# Mutating a nanobody against a bacterial cytochrome c

The target was a cytochrome c from Verrucomicrobiota, possibly a single domain of it, and the binder was a 116-residue nanobody. The structures and binding effects described here may be plausible, but all were computed and none was measured.

Target sequence: MKMQLTILSAALLLASPAAFGDAAAIYAKSCASCHGKDGTGNTKMGKKSGARDYTTAEGQKWSDAEGVKAILEGVKDGDKQKMKGYTGKITEAEAKELVAYIRTFKK

Starting nanobody: QVQLQESGGGLVQAGGSLRLSCAASGNTSSIIAMGWYRQAPGKEREFVAGIIASTTFYADSVKGRFTISRDNAKNTVYLQMNSLKPEDTAVYYCAALERGEVEFYWGQGTQVTVSS

The two are predicted to dock like this:
């Protein structure tokens, strides 16, 4: 009666509630389609919406508070929605983890 | 590819202190986050403390009592545990996240027992 541990490890990480360690999974699910798995924003959607290149110093020029606000409330350029907000889908605690995770893209 | 080795667990009386260490070895240049989880008997593994880049995170139950720190040169994370309570009794697991991955590497765990 031996469980195959290799099968359970991936599912466990994806099923975990929002807490420390979920930022990579949330980024992959919610952010990577625009910002890229590499954080460059070099995707079809990212180029169209003007997604930041998080690997550069310029792409990282925002405060932690600004980043949390952007994730929760979204980003507009005038009347245009550049990025949707995630209030109700991503908690403030998860947004803080995401901001810290995004900082790791800087080269 | 990455191995994690915890140390510093043991038996301590309530109100006492312990310092846990977790050293990462192997292909460590891509580690972007490290932290601690714990599992008490009959309970699910729960988050304790973590560090991503230079930002620290704590579970509410340990805030003000536990402090996480990281020595980047040694790829080692520490957990200073003060004002220990019997409910802190658990196996403490080190976790590390590699850039581009969503699954943690886990240590083997170290037992912490807090007697009343």
């Amino acid at each position: 009666m031996k469980m195959q541990l290799t099968i359970l490890s991936a599912a466990l990480l994806l099923a975990s509630p929002a807490a420390f360690g979920d930022a990579a999974a949330i980024y992959a699910k919610s952010c990577a389609s625009c910002h890229g798995k590499d954080g460059t924003g070099n995707t079809k959607m990212g180029k169209k919406s003007g997604a930041r290149d998080y690997t550069t110093a310029e792409g990282q020029k925002w405060s932690d508070a600004e980043g949390v606000k952007a994730i929760l409330e979204g980003v507009k350029d005038g009347d245009k929605q550049k990025m949707k907000g995630y209030t109700g889908k991503i908690t403030e605690a998860e947004a803080k983890e995401l901001v810290a995770y995004i900082r790791t893209f800087k080269k | 590819q990455v191995q994690l080795q915890e140390s510093g667990g043991g038996l301590v009386q309530a109100g006492g202190s312990l310092r846990l260490s977790c050293a990462a070895s192997g292909n460590t240049s891509s580690i972007i986050a490290m932290g601690w989880y714990r599992q008490a008997p009959g309970k699910e593994r729960e988050f304790v403390a973590g560090i991503i880049a230079s930002t620290t995170f704590y579970a509410d139950s340990v805030k003000g009592r536990f402090t996480i720190s990281r020595d980047n040169a040694k790829n080692t994370v520490y957990l200073q545990m003060n004002s220990l309570k019997p409910e802190d009794t658990a196996v403490y697991y080190c976790a590390a996240l590699e850039r581009g991955e969503v699954e943690f590497y886990w240590g083997q765990g170290t037992q912490v027992t807090v007697s009343s």

Residues are numbered sequentially along each chain, without an antibody numbering scheme.

The starting design sat across a target loop containing Phe20 and Gly21 and the helical surface beside it. From the nanobody's framework, Tyr37 and Phe47 lay against target Phe20, with Tyr37 also hydrogen bonding to its backbone.

All three binding loops, or CDRs, took part. In CDR1, Ile32 met target Tyr101 and Thr104. In CDR2, Ile52, Thr55 and Phe57 gathered around target Ala100, with Ile52 and Phe57 also reaching Phe20. In CDR3, Val102 covered target Ala24 and Ala25, while binder Phe104 rested on target Phe20 and Gly21.

A script chose the mutations. Each variant was built on the best design so far, called the template, and compared with it.

## 1. Phenylalanine 57 to histidine

Binder Phe57, in CDR2, bridged the target's loop residue Phe20 and helical Lys96, Glu97 and Ala100. In the histidine variant, predicted recognition of the target was far poorer.

No reliable pose emerged. Histidine keeps a flat ring but is smaller and more polar, so it probably made a poor partner for the target's phenyl ring and alanine methyl group. The starting design remained the template.

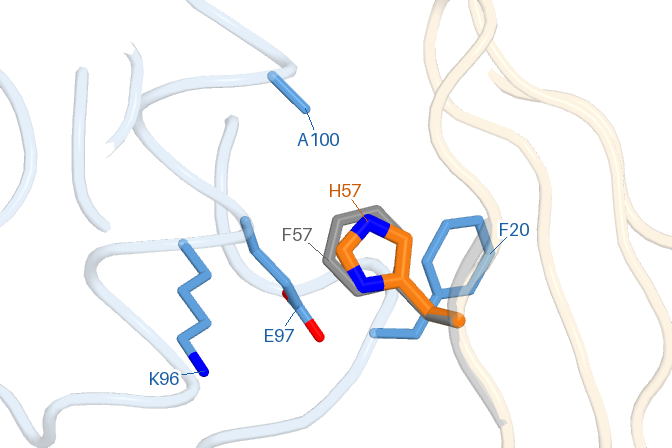
Phenylalanine 57 to histidine, overlaid on the earlier pose, with the old side chain gray, the new one orange, and target Phe20, Lys96, Glu97 and Ala100 blue. Dashes in these pictures mark polar contacts in a single prediction; a bond that most other predictions lack is treated as absent in the text.

## 2. Methionine 34 to serine

Binder Met34, in CDR1, only grazed target Phe20. The serine variant was predicted to bind more strongly than the template.

Ser34 was just as marginal a contact, but binder Ile52 now also reached target Glu97. Replacing a long side chain with a short one may have let the neighboring loops settle differently, an indirect effect that the contacts cannot confirm. Ser34 was carried forward.

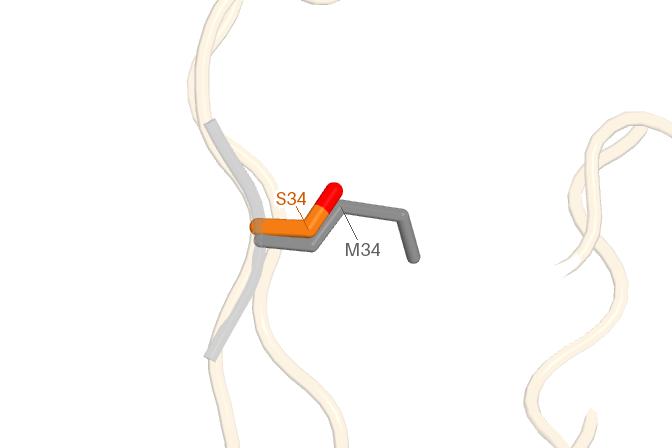
Methionine 34 to serine, with no target residue near enough to be drawn.

## 3. Glycine 50 to threonine

Binder Gly50, in CDR2, made only glancing contact with target Phe20. With threonine there, the nanobody was expected to bind worse.

Thr50 pressed against Phe20, as did binder Ala33 and Leu97. However, binder Phe47 and Phe57 lost that ring, Phe47 moved to target Ala19, and binder Tyr37 lost its backbone hydrogen bond. The added bulk seems to have displaced Phe20 from its original seat, and the template kept glycine.

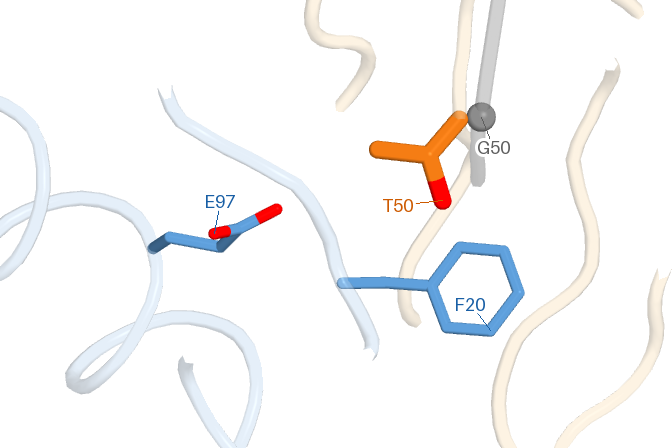
Glycine 50 to threonine, with target Phe20 and Glu97.

## 4. Glycine 50 to threonine and isoleucine 52 to proline

In the template's CDR2, Gly50 brushed target Phe20, while Ile52 lay against Phe20, Glu97 and Ala100. Carrying both mutations, the nanobody was predicted to attach far less firmly.

It could not be placed with confidence. Threonine alone had cost less, so proline apparently added damage, perhaps by removing isoleucine's nonpolar reach and constraining the backbone. Neither mutation was kept.

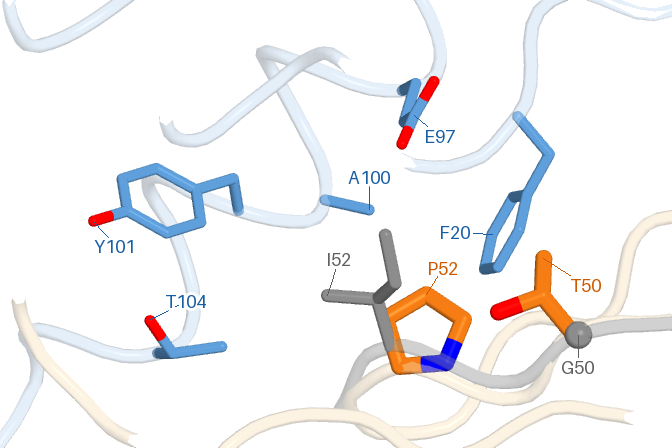
Glycine 50 to threonine and isoleucine 52 to proline, overlaid on the earlier pose, with target Phe20, Glu97, Ala100, Tyr101 and Thr104.

## 5. Glycine 50 to leucine

This mutation put a large nonpolar side chain on binder position 50, where glycine had skimmed target Phe20. Given leucine, the nanobody was expected to bind far worse.

There was no dependable pose to inspect. Since polar threonine and nonpolar leucine both lost ground, the likelier problem was space: glycine may leave room that the target's ring needs. Gly50 stayed.

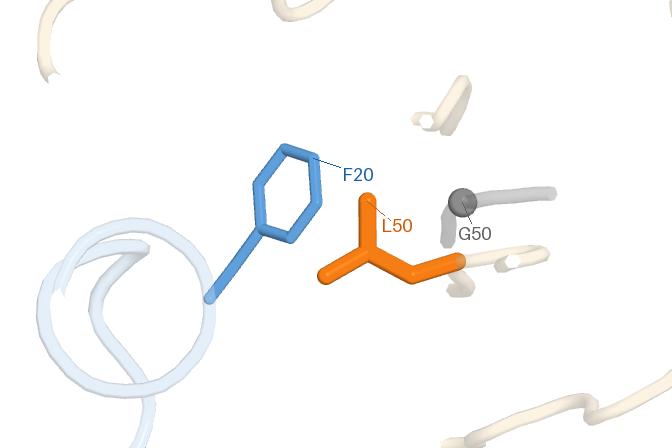
Glycine 50 to leucine, with target Phe20.

## 6. Isoleucine 52 to alanine and phenylalanine 57 to leucine

These binder CDR2 residues shared target Phe20, Glu97 and Ala100, and Phe57 also met Lys96. In the double variant, modelled recognition of the target was far poorer.

The complex had no convincing arrangement. Both replacements remain nonpolar but are smaller, which may have hollowed out the interface. This variant could not apportion the loss between them, and the template was unchanged.

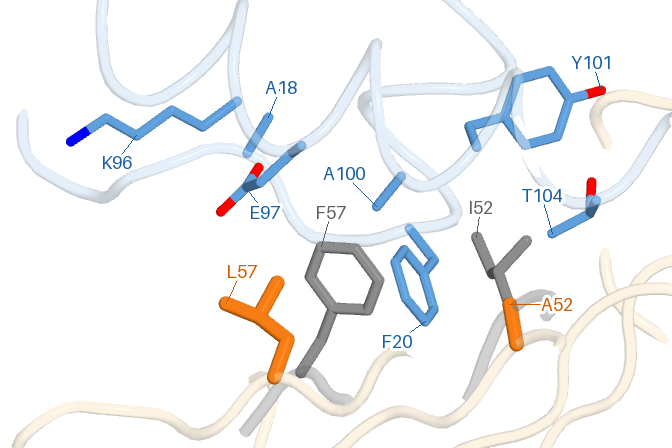
Isoleucine 52 to alanine and phenylalanine 57 to leucine, with target Ala18, Phe20, Lys96, Glu97, Ala100, Tyr101 and Thr104.

## 7. Leucine 97 to isoleucine

Binder Leu97, in CDR3, lightly touched target Ala24. The isoleucine variant was computed to bind much less strongly than the template.

No trustworthy pose was found, and so faint an original contact does not explain so large a loss. Isoleucine branches closer to the backbone than leucine, which might have disturbed the base of CDR3. Leu97 was retained.

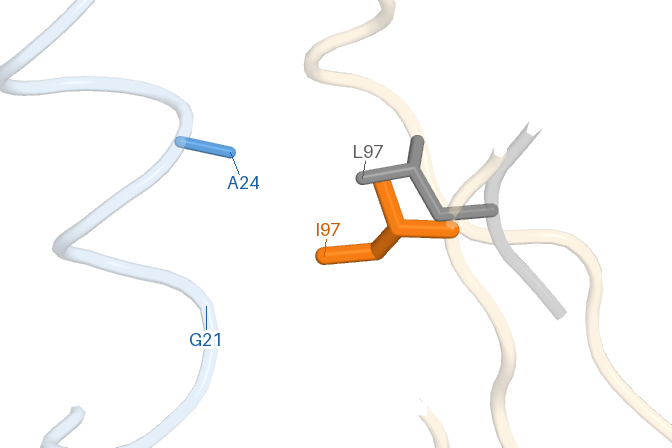
Leucine 97 to isoleucine, with target Gly21 and Ala24.

## 8. Glycine 50 to proline and phenylalanine 57 to valine

Binder Gly50 sat at the edge of target Phe20, while binder Phe57 spanned that ring and the helix at Lys96, Glu97 and Ala100. With both mutations made, the nanobody was predicted to bind far worse.

Its position on the target was unresolved. Proline could have crowded position 50 or distorted its strand, and valine lacks phenylalanine's broad face. Either might have been responsible, and both were dropped.

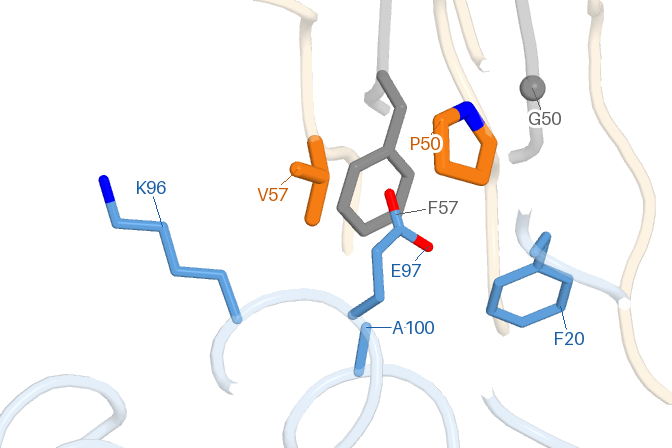
Glycine 50 to proline and phenylalanine 57 to valine, with target Phe20, Lys96, Glu97 and Ala100.

## 9. Isoleucine 32 to valine and threonine 55 to isoleucine

Binder Ile32, in CDR1, leaned on target Tyr101 and Thr104, and binder Thr55, in CDR2, on target Ala100. Carrying the pair, the nanobody was expected to attach less firmly.

Both new residues kept their predecessors' partners, but binder Ile52 lost target Glu97. A small shift in CDR2 may have contributed, although neither mutation can be singled out. The template stood.

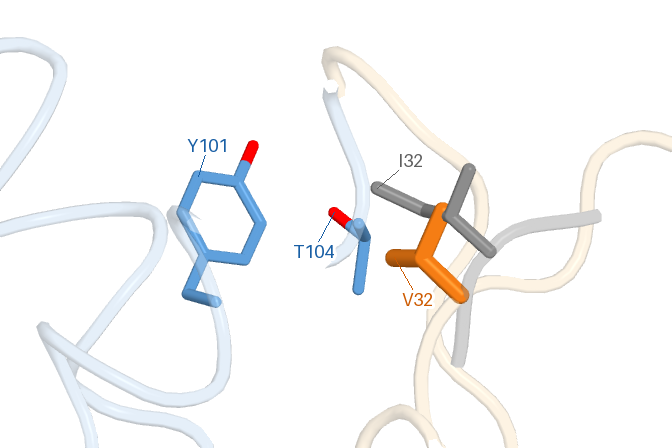
Isoleucine 32 to valine, with target Tyr101 and Thr104.

## 10. Arginine 99 to lysine

In the template, CDR3's Arg99 rested against target Thr104 and hydrogen bonded to its backbone. Given lysine, the nanobody was predicted to bind worse.

Lys99 lost the hydrogen bond and scarcely reached Thr104. Because the positive charge was preserved, arginine's longer reach and flat, hydrogen-donating tip probably mattered more than charge alone. Arg99 stayed.

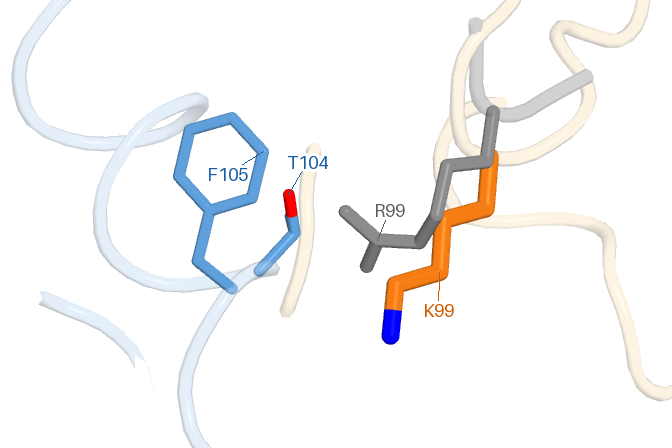
Arginine 99 to lysine, with target Thr104 and Phe105.

## 11. Phenylalanine 57 to leucine

Here the only change was to binder Phe57, which contacted target Phe20, Lys96, Glu97 and Ala100. In the leucine variant, computed recognition of the target was far poorer.

No pose was well supported. This mutation was therefore sufficient for a loss like that in variant 6, leaving the effect of alanine at binder position 52 unknown. Hydrophobicity without the ring's shape appeared inadequate, and the template kept Phe57.

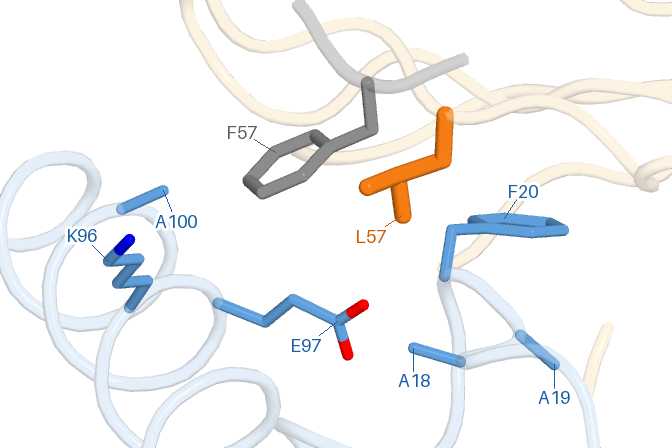
Phenylalanine 57 to leucine, with target Ala18, Ala19, Phe20, Lys96, Glu97 and Ala100.

## 12. Alanine 53 to leucine

Binder Ala53, in CDR2, only just reached target Ala100, Arg103 and Thr104. The leucine variant was predicted to bind more strongly than the template.

Leu53 settled against Arg103 and Thr104, although binder Ile52 lost target Glu97. Polar residues still offer nonpolar surface, and leucine probably covered arginine's carbon chain and threonine's methyl group. The result also suggested that the Ile52 contact with Glu97 was dispensable. Leu53 joined Ser34 in the template.

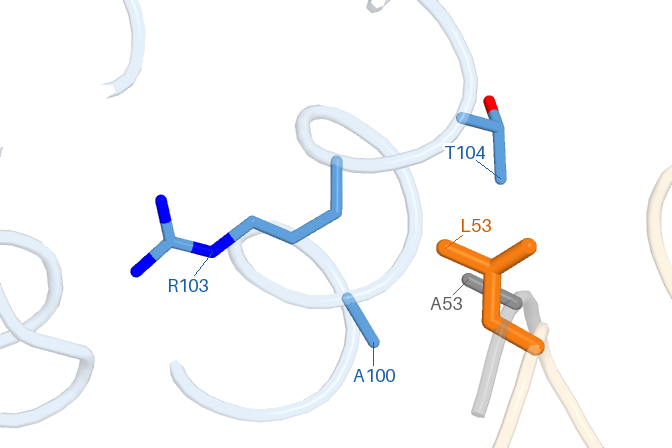
Alanine 53 to leucine, with target Ala100, Arg103 and Thr104.

## 13. Alanine 33 to histidine and phenylalanine 57 to aspartate

Binder Ala33, in CDR1, grazed target Phe20, while binder Phe57 lay across Phe20, Lys96, Glu97 and Ala100. With these mutations made, the nanobody was expected to bind far worse.

No credible placement resulted. Aspartate removed the ring and would put a negative charge near target Glu97. That fits the earlier losses at position 57, though crowding by histidine may also have contributed. Neither was adopted.

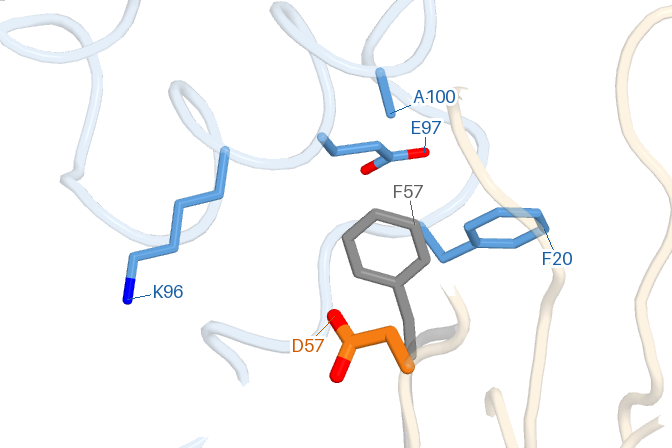
Phenylalanine 57 to aspartate, overlaid on the earlier pose, with target Phe20, Lys96, Glu97 and Ala100.

## 14. Glutamate 98 to lysine and arginine 99 to lysine

In the binder's CDR3, Glu98 had no consistent target contact, while Arg99 hydrogen bonded to the backbone of target Thr104. Carrying both lysines, the nanobody was modelled as attaching less firmly.

Lys98 found no steady partner, and Lys99 merely brushed target Thr104 and Phe105. As in variant 10, the missing hydrogen bond was a plausible cause, but the charge reversal at position 98 was not tested alone. The template was unchanged.

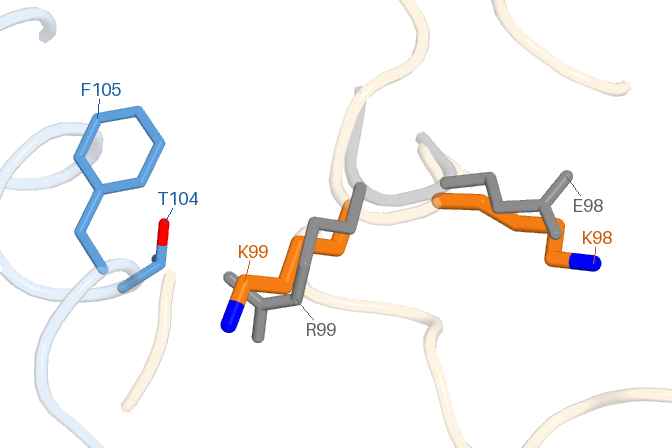
Glutamate 98 to lysine and arginine 99 to lysine, with target Thr104 and Phe105.

## 15. Leucine 53 to glutamate

Binder Leu53 lay against target Arg103 and Thr104. Given glutamate instead, the nanobody was predicted to bind worse.

Glu53 kept Thr104 but lost Arg103, and no salt bridge appeared despite the opposite charges. With leucine outperforming both alanine and glutamate, this site seemed to reward nonpolar bulk. Leu53 remained.

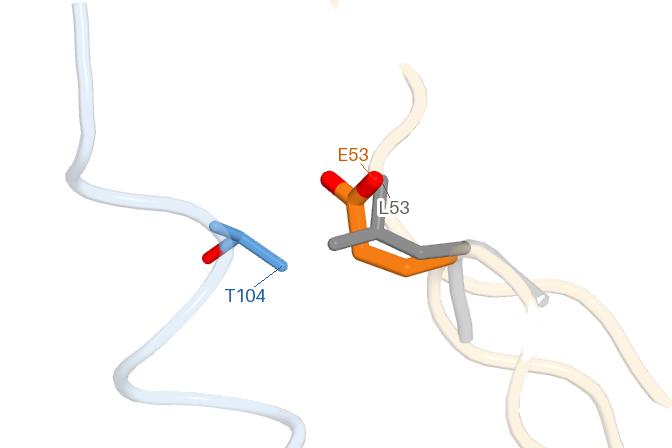
Leucine 53 to glutamate, with the old binder overlaid on the new pose beside target Thr104.

## 16. Isoleucine 32 to valine and glutamate 98 to leucine

Binder Ile32 contacted target Tyr101 and Thr104, whereas binder Glu98 had no lasting partner on the target. In this double variant, predicted recognition of the target was better.

Val32 kept only Thr104, and Leu98 made no steady contact, so the contacts do not explain the gain. Leucine might have influenced the shape of CDR3, but neither mutation was isolated, and valine had also appeared in the losing pair of variant 9. Both entered the template.

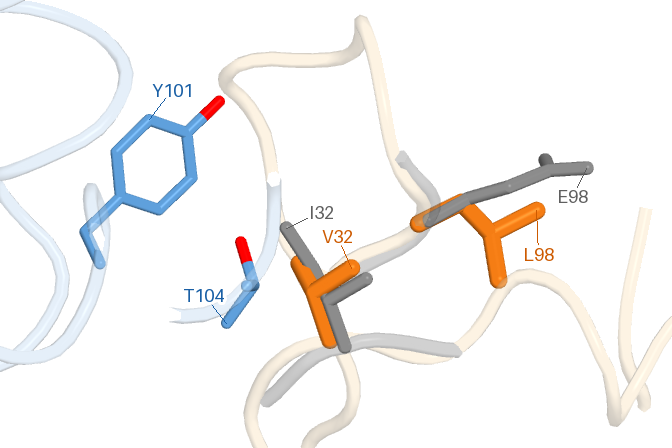
Isoleucine 32 to valine and glutamate 98 to leucine, with target Tyr101 and Thr104.

## 17. Phenylalanine 57 to histidine

In the updated template, binder Phe57 still met target Phe20, Lys96, Glu97 and Ala100. The histidine variant was computed to bind much less strongly than this template.

As in variant 1, no reliable pose emerged. The gains elsewhere had apparently not made a smaller, more polar ring tolerable, and the mutation was discarded.

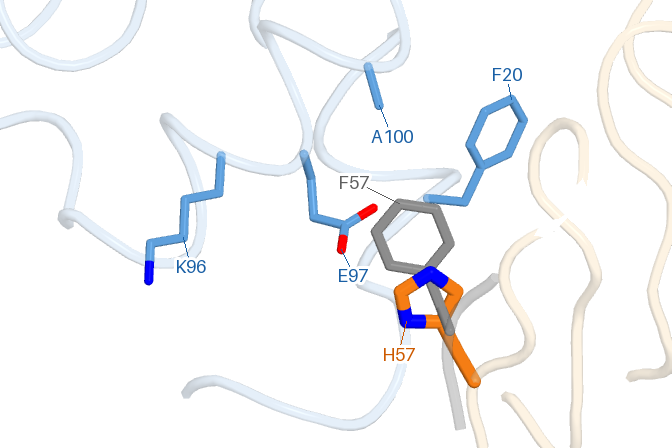
Phenylalanine 57 to histidine, with target Phe20, Lys96, Glu97 and Ala100.

## 18. Phenylalanine 57 to leucine

On the same template, leucine replaced the binder ring that linked target Phe20 with Lys96, Glu97 and Ala100. With this mutation made, the nanobody was predicted to bind far worse.

Its placement was again uncertain. Histidine offered flatness and leucine hydrophobicity, but the site seemed to need both together. Phe57 stayed.

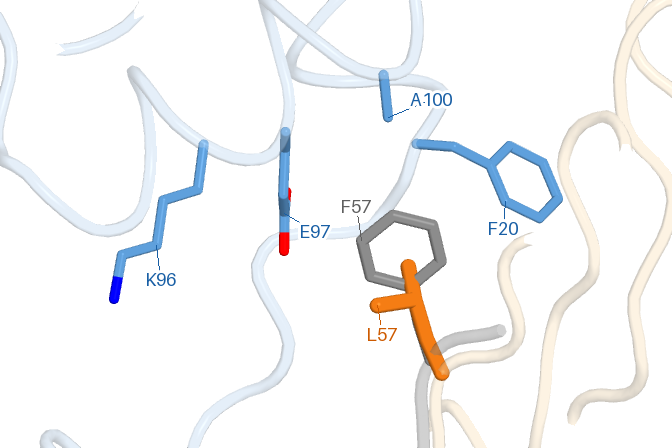
Phenylalanine 57 to leucine, with target Phe20, Lys96, Glu97 and Ala100.

## The final design and what this target wants

The best design was variant 16, which carried isoleucine 32 to valine, methionine 34 to serine, alanine 53 to leucine and glutamate 98 to leucine. Its predicted binding was far better than the starting design's, and its interface was modelled with moderate confidence.

Final nanobody: QVQLQESGGGLVQAGGSLRLSCAASGNTSSIVASGWYRQAPGKEREFVAGIILSTTFYADSVKGRFTISRDNAKNTVYLQMNSLKPEDTAVYYCAALLRGEVEFYWGQGTQVTVSS

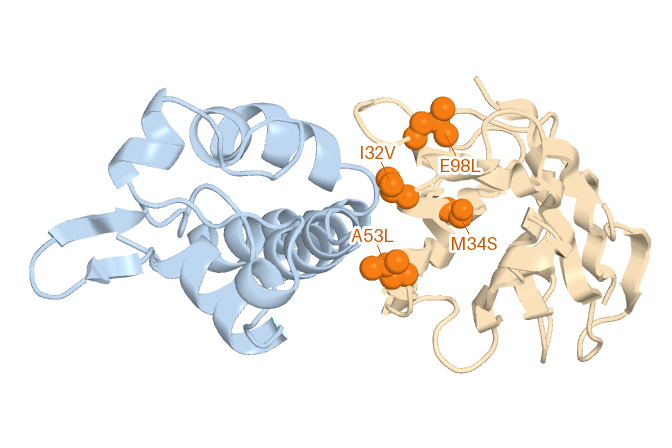
The whole final complex, with the target pale blue, the binder pale orange and the side chains that differ from the start as orange spheres.

The predictions favor an aromatic, nonpolar seat for target Phe20, built from binder Phe47, Ile52, Phe57 and Phe104, with Tyr37 hydrogen bonding to the target backbone. Phenylalanine at binder position 57 had the strongest support, since every variant that replaced it fared far worse. Glycine was preferred at position 50, probably because it leaves the seat open.

Along the target's helices, the predictions favor nonpolar cover: binder Leu53 on target Arg103 and Thr104, binder Val32 on Thr104, and binder Leu97 and Val102 around target Ala24. Arginine was preferred to lysine at binder position 99, although its hydrogen bond was not among the final design's main contacts. Binder Ser34 seemed to help indirectly, while Val32 and Leu98 were supported only as a pair.

On the binder, the predictions argue against smaller or more polar residues at position 57, added bulk at 50, proline at 52, glutamate at 53 and even the seemingly mild change to isoleucine at 97.